Side-chain requirements of a nanobody directed at a VapC45 PIN-like domain

The target, a VapC45 PIN-like domain-containing protein from Actinomycetes, is represented by this sequence: MKDAEVRFYFDADILGLAHVVCALRPDCTFPGDKGKKIKRHIRGECIVRETKTPDREWIPIVASRGWVAITRDADIQNHLSLLQLVQEFQLRLVTLTGSDAGTPSRQLGIVIPQWRNIESLVDRHGPLIIAATRTGFRHVDIEKAIEGIRSGRERRRGPRQTSTDPRLF

The starting binder is a nanobody (VHH) of 119 residues: QVQLQESGGGLVQAGGSLRLSCAASERFSSDQIMGWYRQAPGKEREFVATINGLGRTYYADSVKGRFTISRDNAKNTVYLQMNSLKPEDTAVYYCAARVITDRGLKTYWGQGTQVTVSS

The two are predicted to dock like this:
Amino acid sequence: MKDAEVRFYFDADILGLAHVVCALRPDCTFPGDKGKKIKRHIRGECIVRETKTPDREWIPIVASRGWVAITRDADIQNHLSLLQLVQEFQLRLVTLTGSDAGTPSRQLGIVIPQWRNIESLVDRHGPLIIAATRTGFRHVDIEKAIEGIRSGRERRRGPRQTSTDPRLF
Amino acid sequence: QVQLQESGGGLVQAGGSLRLSCAASERFSSDQIMGWYRQAPGKEREFVATINGLGRTYYADSVKGRFTISRDNAKNTVYLQMNSLKPEDTAVYYCAARVITDRGLKTYWGQGTQVTVSS
């Protein structure tokens, strides 16, 4: 009997999917996972104890453990705080997107065909964000996305604009 | 508890160099992420550089190629070498440590050190 080496973290936004995958794979975990014995491996309790743990807390934890994170976010290019956290903590992040991202069974329809691509990220270095669909697996240009958000905010500051929405820590 | 003390800030002419130091009260571990951040007057605090427990570094685009983060585990110190300084680098620079505990993430901040780059 051997302790499992966790490699993948499924975020609370896809908890239904997480329960299916983590029941079969000892190297996957999720917030609130109490652990499980799978064949000759024992997966321990996840250090992220609660499903409501905010991005500012779980992203540094998951990144420090060297885990690849999987989540969903329909508009990742405009999610400034997430982009900055991924960049700052060098997280490797896969976001499930498109019409199949809405339910656990459809999310599985993304993960199964993309799994070898997701697994290959273990050997890559962050920061990186992948937008994954059933047939697509594309890098999000984090720095370009941040620049676009900031440039758009600057142009909207003309007549009158409350533009402060800081995304620090 | 981790206590952080920055040093090495000051006034420098554009094109000059400074080295910031951040002495930590405890030894670094593989669970610690160390970083440098800065805040100019009237602006949000922004990321400058991080170094993770495996020694991997990452830089903001605005400083890439000019700044180097490093660590000396024997001295429990993280450095930021700043070369080719520009007036827009003027800010208070903060060291931070992210420590993973069984109860979650704890973040420790230094007091900050002023860097002023004159044209």

Residues are numbered sequentially along each chain, not by an antibody scheme. All structures and binding outcomes are computed predictions, untested by experiment.

The site is largely helical, with contributions from nearby loops. Target E88 lies against binder Y37, F47 and T50 and forms a salt bridge with binder R98. The binder's CDR2 loop meets target Q87, Q90, H125 and P127, while aliphatic side chains from CDR1 and CDR3 cover target P60, I61, S64 and F89. Each mutant is made from the best design so far and ranked against it.

(1) I100→V seems not to matter much for predicted binding. In CDR3, isoleucine rests on target I61 and S64, whereas valine, one carbon smaller, rests on target I47 and I61. Binder D31 also gains a salt bridge to target R65. These changes bring no clear net advantage, and the starting design is kept.

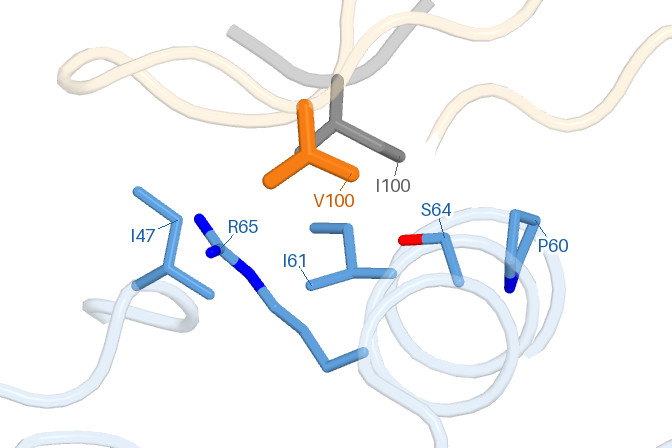
Binder I100→V beside target I47, I61, S64 and R65, with the old side chain in gray, the new one in orange and target residues in blue. The close-ups each come from a single predicted structure, whose polar contacts are dashed; only those that persist from model to model count as bonds in the text.

(2) L105→W is predicted to weaken the association with the target greatly. The CDR3 leucine lies against target P60 and I61, but with tryptophan the binder cannot be placed reliably. The large indole may fit this helical surface poorly, and leucine stays.

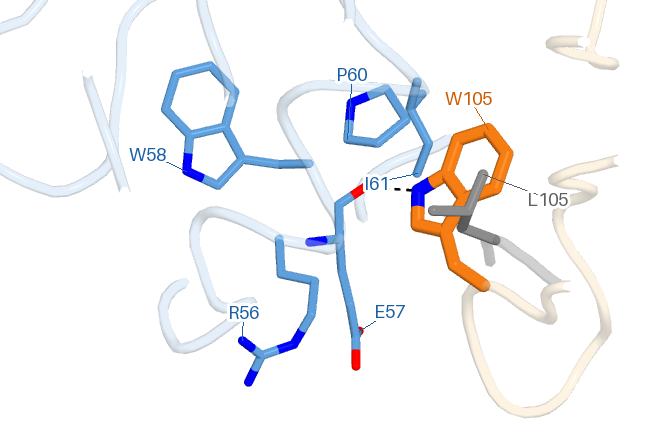
Binder L105→W with target R56, E57, W58, P60 and I61.

(3) In terms of modelled binding, L105→M is a step backward from the best design so far. The penalty is milder than with tryptophan, though the complex is again uncertain. Flexible, unbranched methionine perhaps only partly imitates the fit of leucine against target P60 and I61.

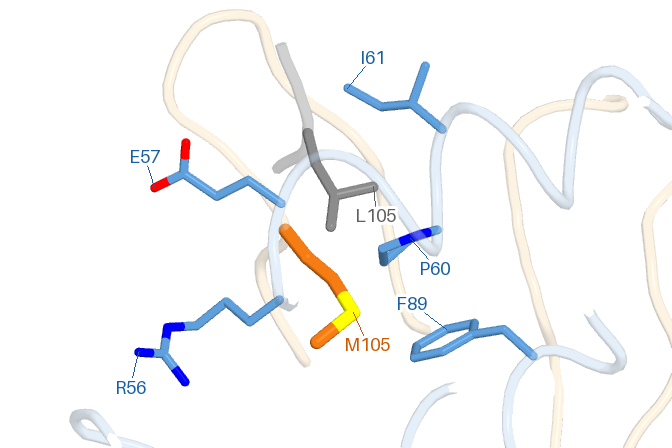
Binder L105→M near target E57, P60, I61 and F89.

(4) L54→N/R56→D gives an increase in predicted binding. Both positions are in CDR2, where residue 54 makes no lasting target contact before or after. Aspartate at 56 hydrogen-bonds to target H125, as arginine does, and adds a backbone hydrogen bond to target Q90. A short acidic side chain may suit the histidine and let the loop settle, although the two substitutions are not tested separately. Both are carried forward.

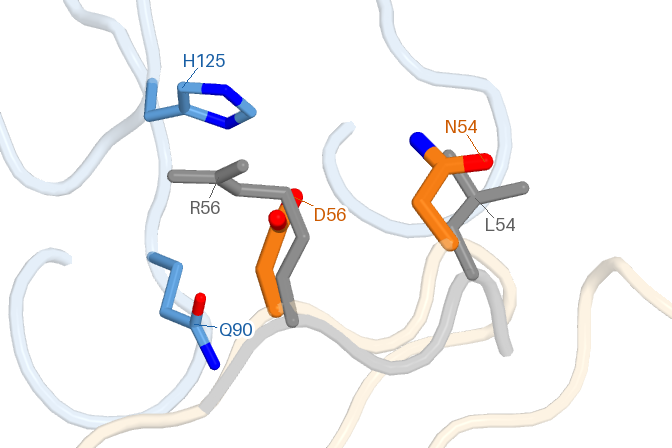
Binder L54→N/R56→D with target Q90 and H125.

(5) Against the best design so far, the Y58→R/D102→G mutant loses heavily on computed affinity. Binder Y58, in CDR2, hydrogen-bonds to target Q87 and lies across Q87, Q90 and P127; binder D102, in CDR3, makes a backbone hydrogen bond to target R49. The mutant has no dependable binding geometry. Losing the ring or loosening CDR3 with glycine could each be responsible, and neither substitution is kept.

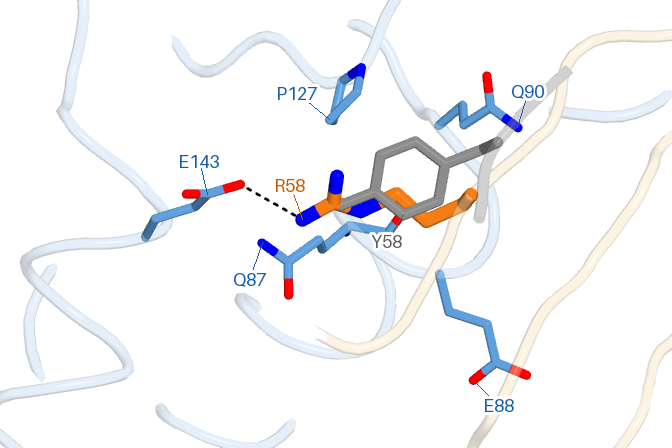
Binder Y58→R among target Q87, E88, Q90, P127 and E143.

(6) D31→R/Y58→I seems to hurt predicted binding severely. In the best design so far, D31 of CDR1 forms a salt bridge with target R65, so arginine would bring like charges together. Isoleucine at 58 lacks both the ring and the hydroxyl that meet target Q87. The modelled complex is too uncertain to show which matters more, and the pair is dropped.

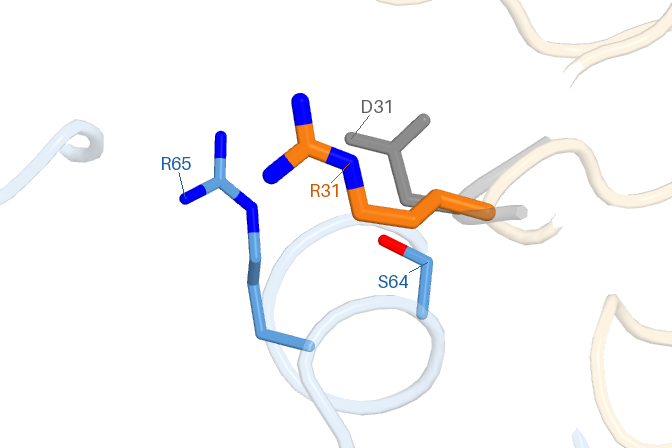
Binder D31→R, laid onto the earlier design's pose, beside target S64 and R65.

(7) Relative to the best design so far, L105→I is expected to weaken the association sharply. No trustworthy arrangement of the chains emerges. Isoleucine matches leucine in size and is similarly hydrophobic, but branches nearer the backbone, which suggests that shape matters against target P60 and I61. Leucine is retained.

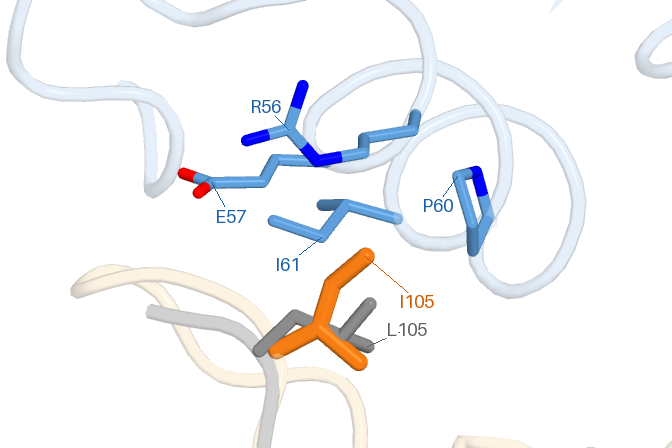
Binder L105→I, superimposed on the earlier design's pose, with target R56, E57, P60 and I61.

(8) For predicted binding, I100→V, now made alongside binder N54 and D56, is a large improvement over the best design so far. Here isoleucine touches target I47 and I61; valine keeps only I61, while binder L105 gains contact with target E57. The smaller residue may let CDR3 seat differently, but the contacts do not explain the size of the gain. Since the same substitution is about neutral in mutant 1, its value appears to depend on the CDR2 sequence. Valine is carried forward.

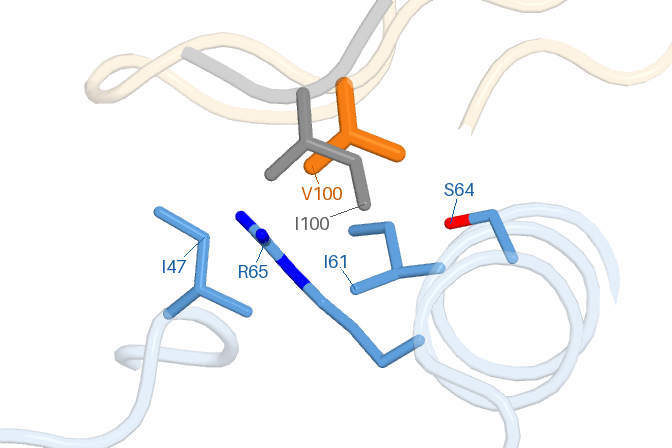
Binder I100→V with target I47, I61, S64 and R65.

(9) I33→T produces a large decrease in computed binding. This CDR1 isoleucine spans target A63, S64 and F89, linking two helical parts of the site. Threonine is smaller and more polar and probably covers that patch less well, although the mutant's own contacts cannot be assigned with confidence. Isoleucine remains.

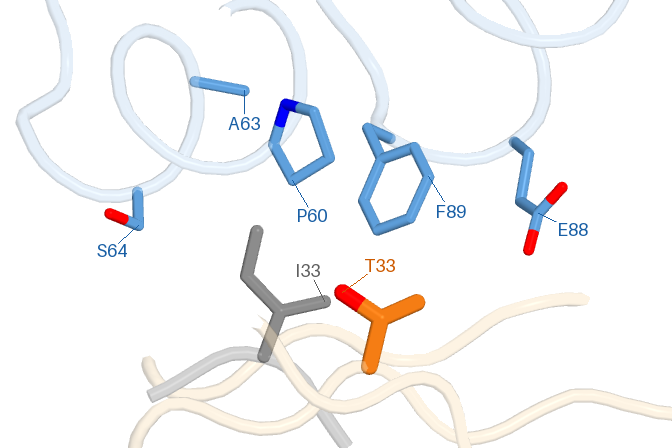
Binder I33→T near target P60, A63, S64, E88 and F89.

(10) The V100→L mutant loses to the best design so far on predicted affinity, by a wide margin. Valine sits against target I61, whereas leucine leaves the binder's placement unresolved. Both residues tolerated here, valine and isoleucine, branch at the β-carbon, so that shape may support the loop or its fit to the target. Valine is kept.

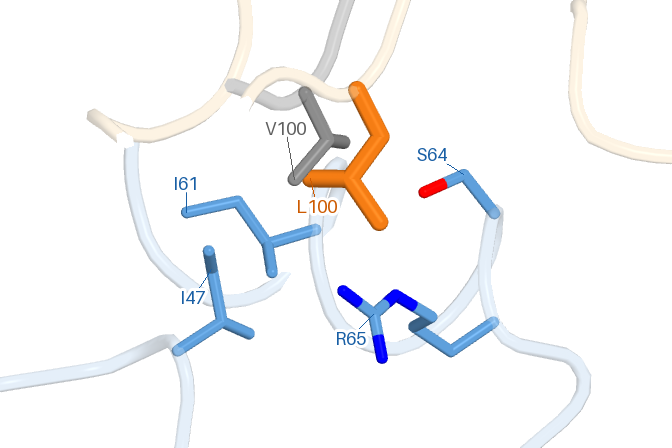
Binder V100→L beside target I47, I61, S64 and R65.

(11) L105→S appears to do great harm to modelled binding. Small, polar serine can hardly replace the surface that leucine presents to target E57, P60 and I61, and no reliable complex results. Together with tryptophan, methionine and isoleucine, it suggests a need for leucine's particular size and shape.

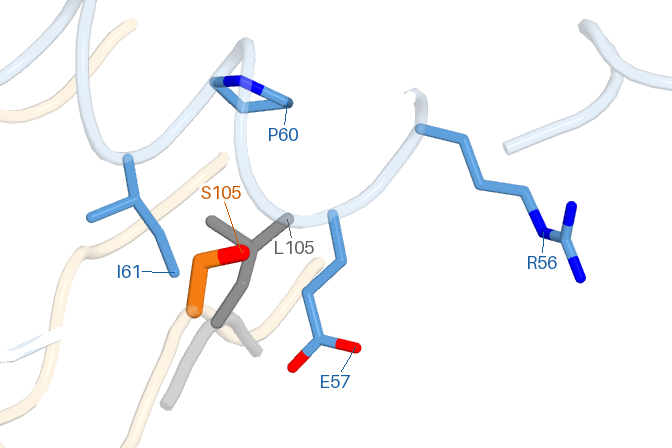
Binder L105→S, laid onto the earlier design's pose, near target R56, E57, P60 and I61.

(12) D31→N/D56→I greatly weakens the predicted association relative to the best design so far. Neutral N31 gives up the salt bridge to target R65 and finds no stable replacement. I56 keeps the backbone hydrogen bond to target Q90 and still touches target H125, but no longer hydrogen-bonds to it. The binder also shifts, separating its I33, D102 and L105 from target S64, R49 and E57, respectively. One or both of the removed side-chain interactions may therefore help hold the wider interface in register. Both aspartates stay.

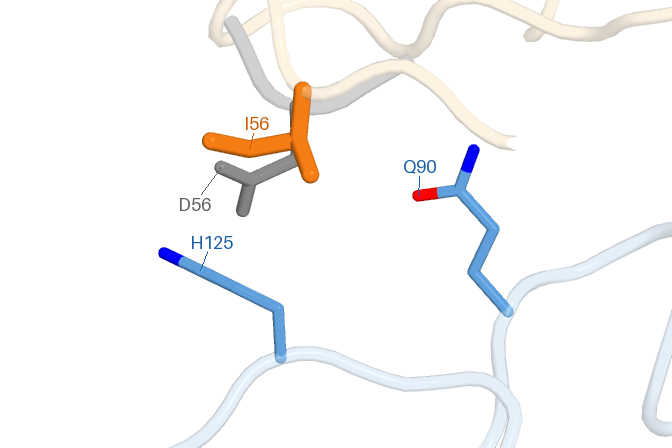
Binder D56→I with target Q90 and H125.

(13) In terms of expected binding, V100→D/D102→Y is a long step backward. Aspartate would put a charge against nonpolar target I61, and bulky tyrosine might disturb the backbone hydrogen bond from position 102 to target R49. With two changes and no well-defined complex, the cause remains open. Neither is adopted.

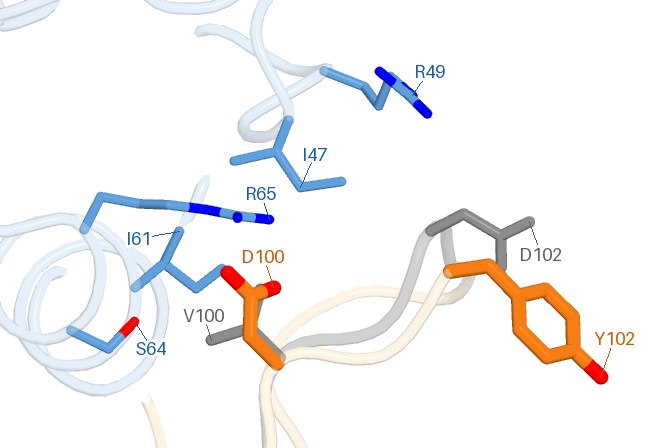
Binder V100→D/D102→Y, superimposed on the earlier design's pose, with target I47, R49, I61 and R65.

(14) Y58→F brings a steep decrease in predicted binding. Phenylalanine preserves the ring's packing against target Q87, Q90 and P127 but cannot form the hydrogen bond to Q87. Because only the hydroxyl is removed, that bond is the likely reason, and its loss may also contribute in mutants 5 and 6. Tyrosine is retained.

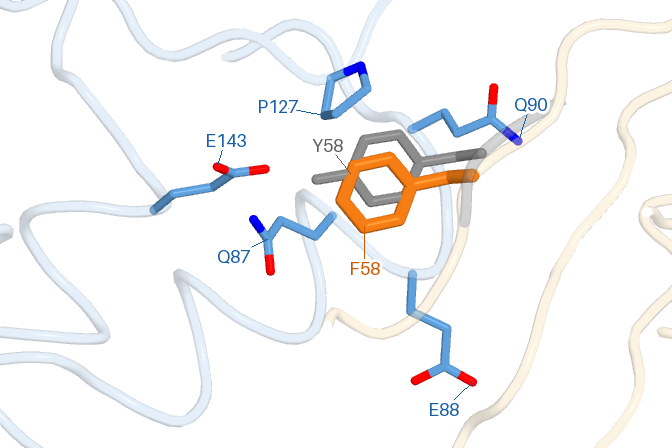
Binder Y58→F among target Q87, E88, Q90, P127 and E143.

(15) Against the best design so far, the T57→H/V100→E mutant falls far behind on computed affinity. Binder T57, in CDR2, only grazes target Q90, while V100 lies on target I61; where their replacements sit is uncertain. A charge at position 100 is a plausible cause, as in mutant 13, but the histidine cannot be excluded. The pair is set aside.

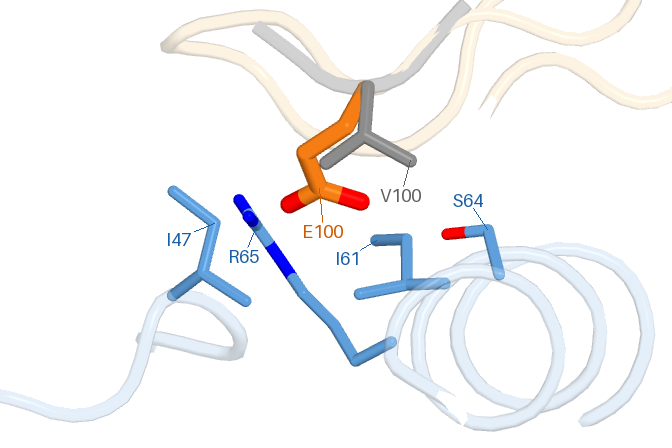
Binder V100→E, laid onto the earlier design's pose, beside target I47, I61, S64 and R65.

(16) R98→Y seems to help predicted binding. The CDR3 arginine forms a salt bridge with target E88 and leans on target F89, and tyrosine keeps only the latter contact. An aromatic ring may pair better with F89, while E88 still has binder Y37 as a hydrogen-bond partner, though the contacts alone do not establish this. Tyrosine is carried forward.

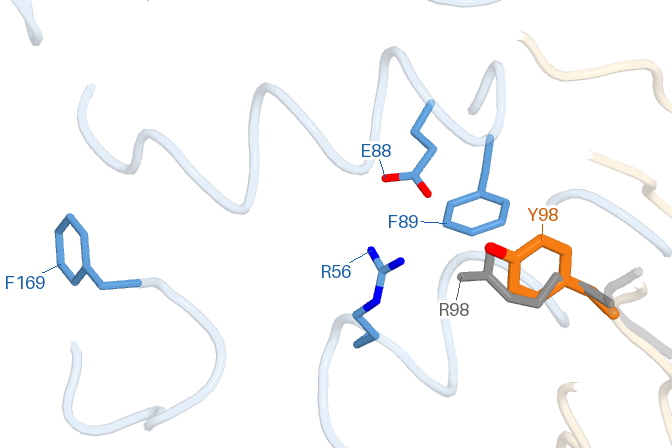
Binder R98→Y with target R56, E88, F89 and F169.

The best design overall carries L54→N/R56→D/R98→Y/I100→V. Its interface is modelled with confidence, and it is predicted to bind far better than the starting design. Its sequence is: QVQLQESGGGLVQAGGSLRLSCAASERFSSDQIMGWYRQAPGKEREFVATINGNGDTYYADSVKGRFTISRDNAKNTVYLQMNSLKPEDTAVYYCAAYVVTDRGLKTYWGQGTQVTVSS

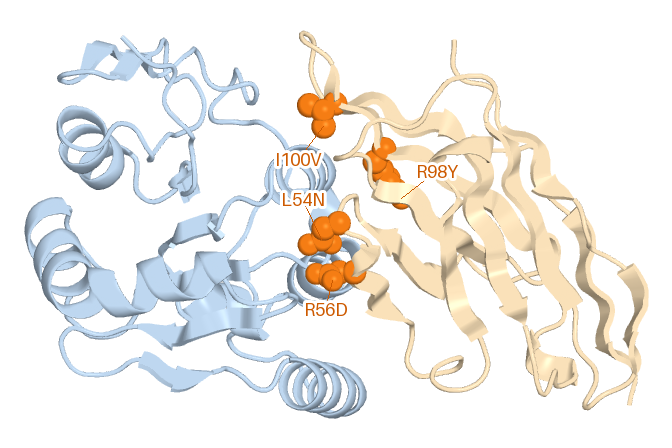
The whole final complex, with the target in pale blue, the binder in pale orange and the side chains that differ from the start as orange spheres.

Against this target, the predictions favor closely fitted nonpolar side chains over the helical surface. In the final complex, binder I33 covers target A63, S64 and F89; binder L105 covers target E57, P60 and I61; and binder V100 meets target I47, I61 and R65. Valine is preferred to isoleucine there when N54 and D56 are present, and tyrosine is preferred to arginine at binder position 98, beside target F89.

Around this core, the favored side chains make specific polar contacts: binder Y58 offers its hydroxyl to target Q87, binder D56 hydrogen-bonds to target H125, and binder D31 pairs with target R65. The evidence for both aspartates comes only from double substitutions. Binder Y37, F47 and T50 around target E88, and binder K64 paired with target E143, also belong to the interface but are not varied.

The predictions argue against removing the Y58 hydroxyl, placing small polar residues at binder positions 33 or 105 and, less certainly, introducing an acidic residue at 100. They also disfavor treating aliphatic residues as interchangeable, since position 105 does best with leucine and position 100 with a small β-branched side chain.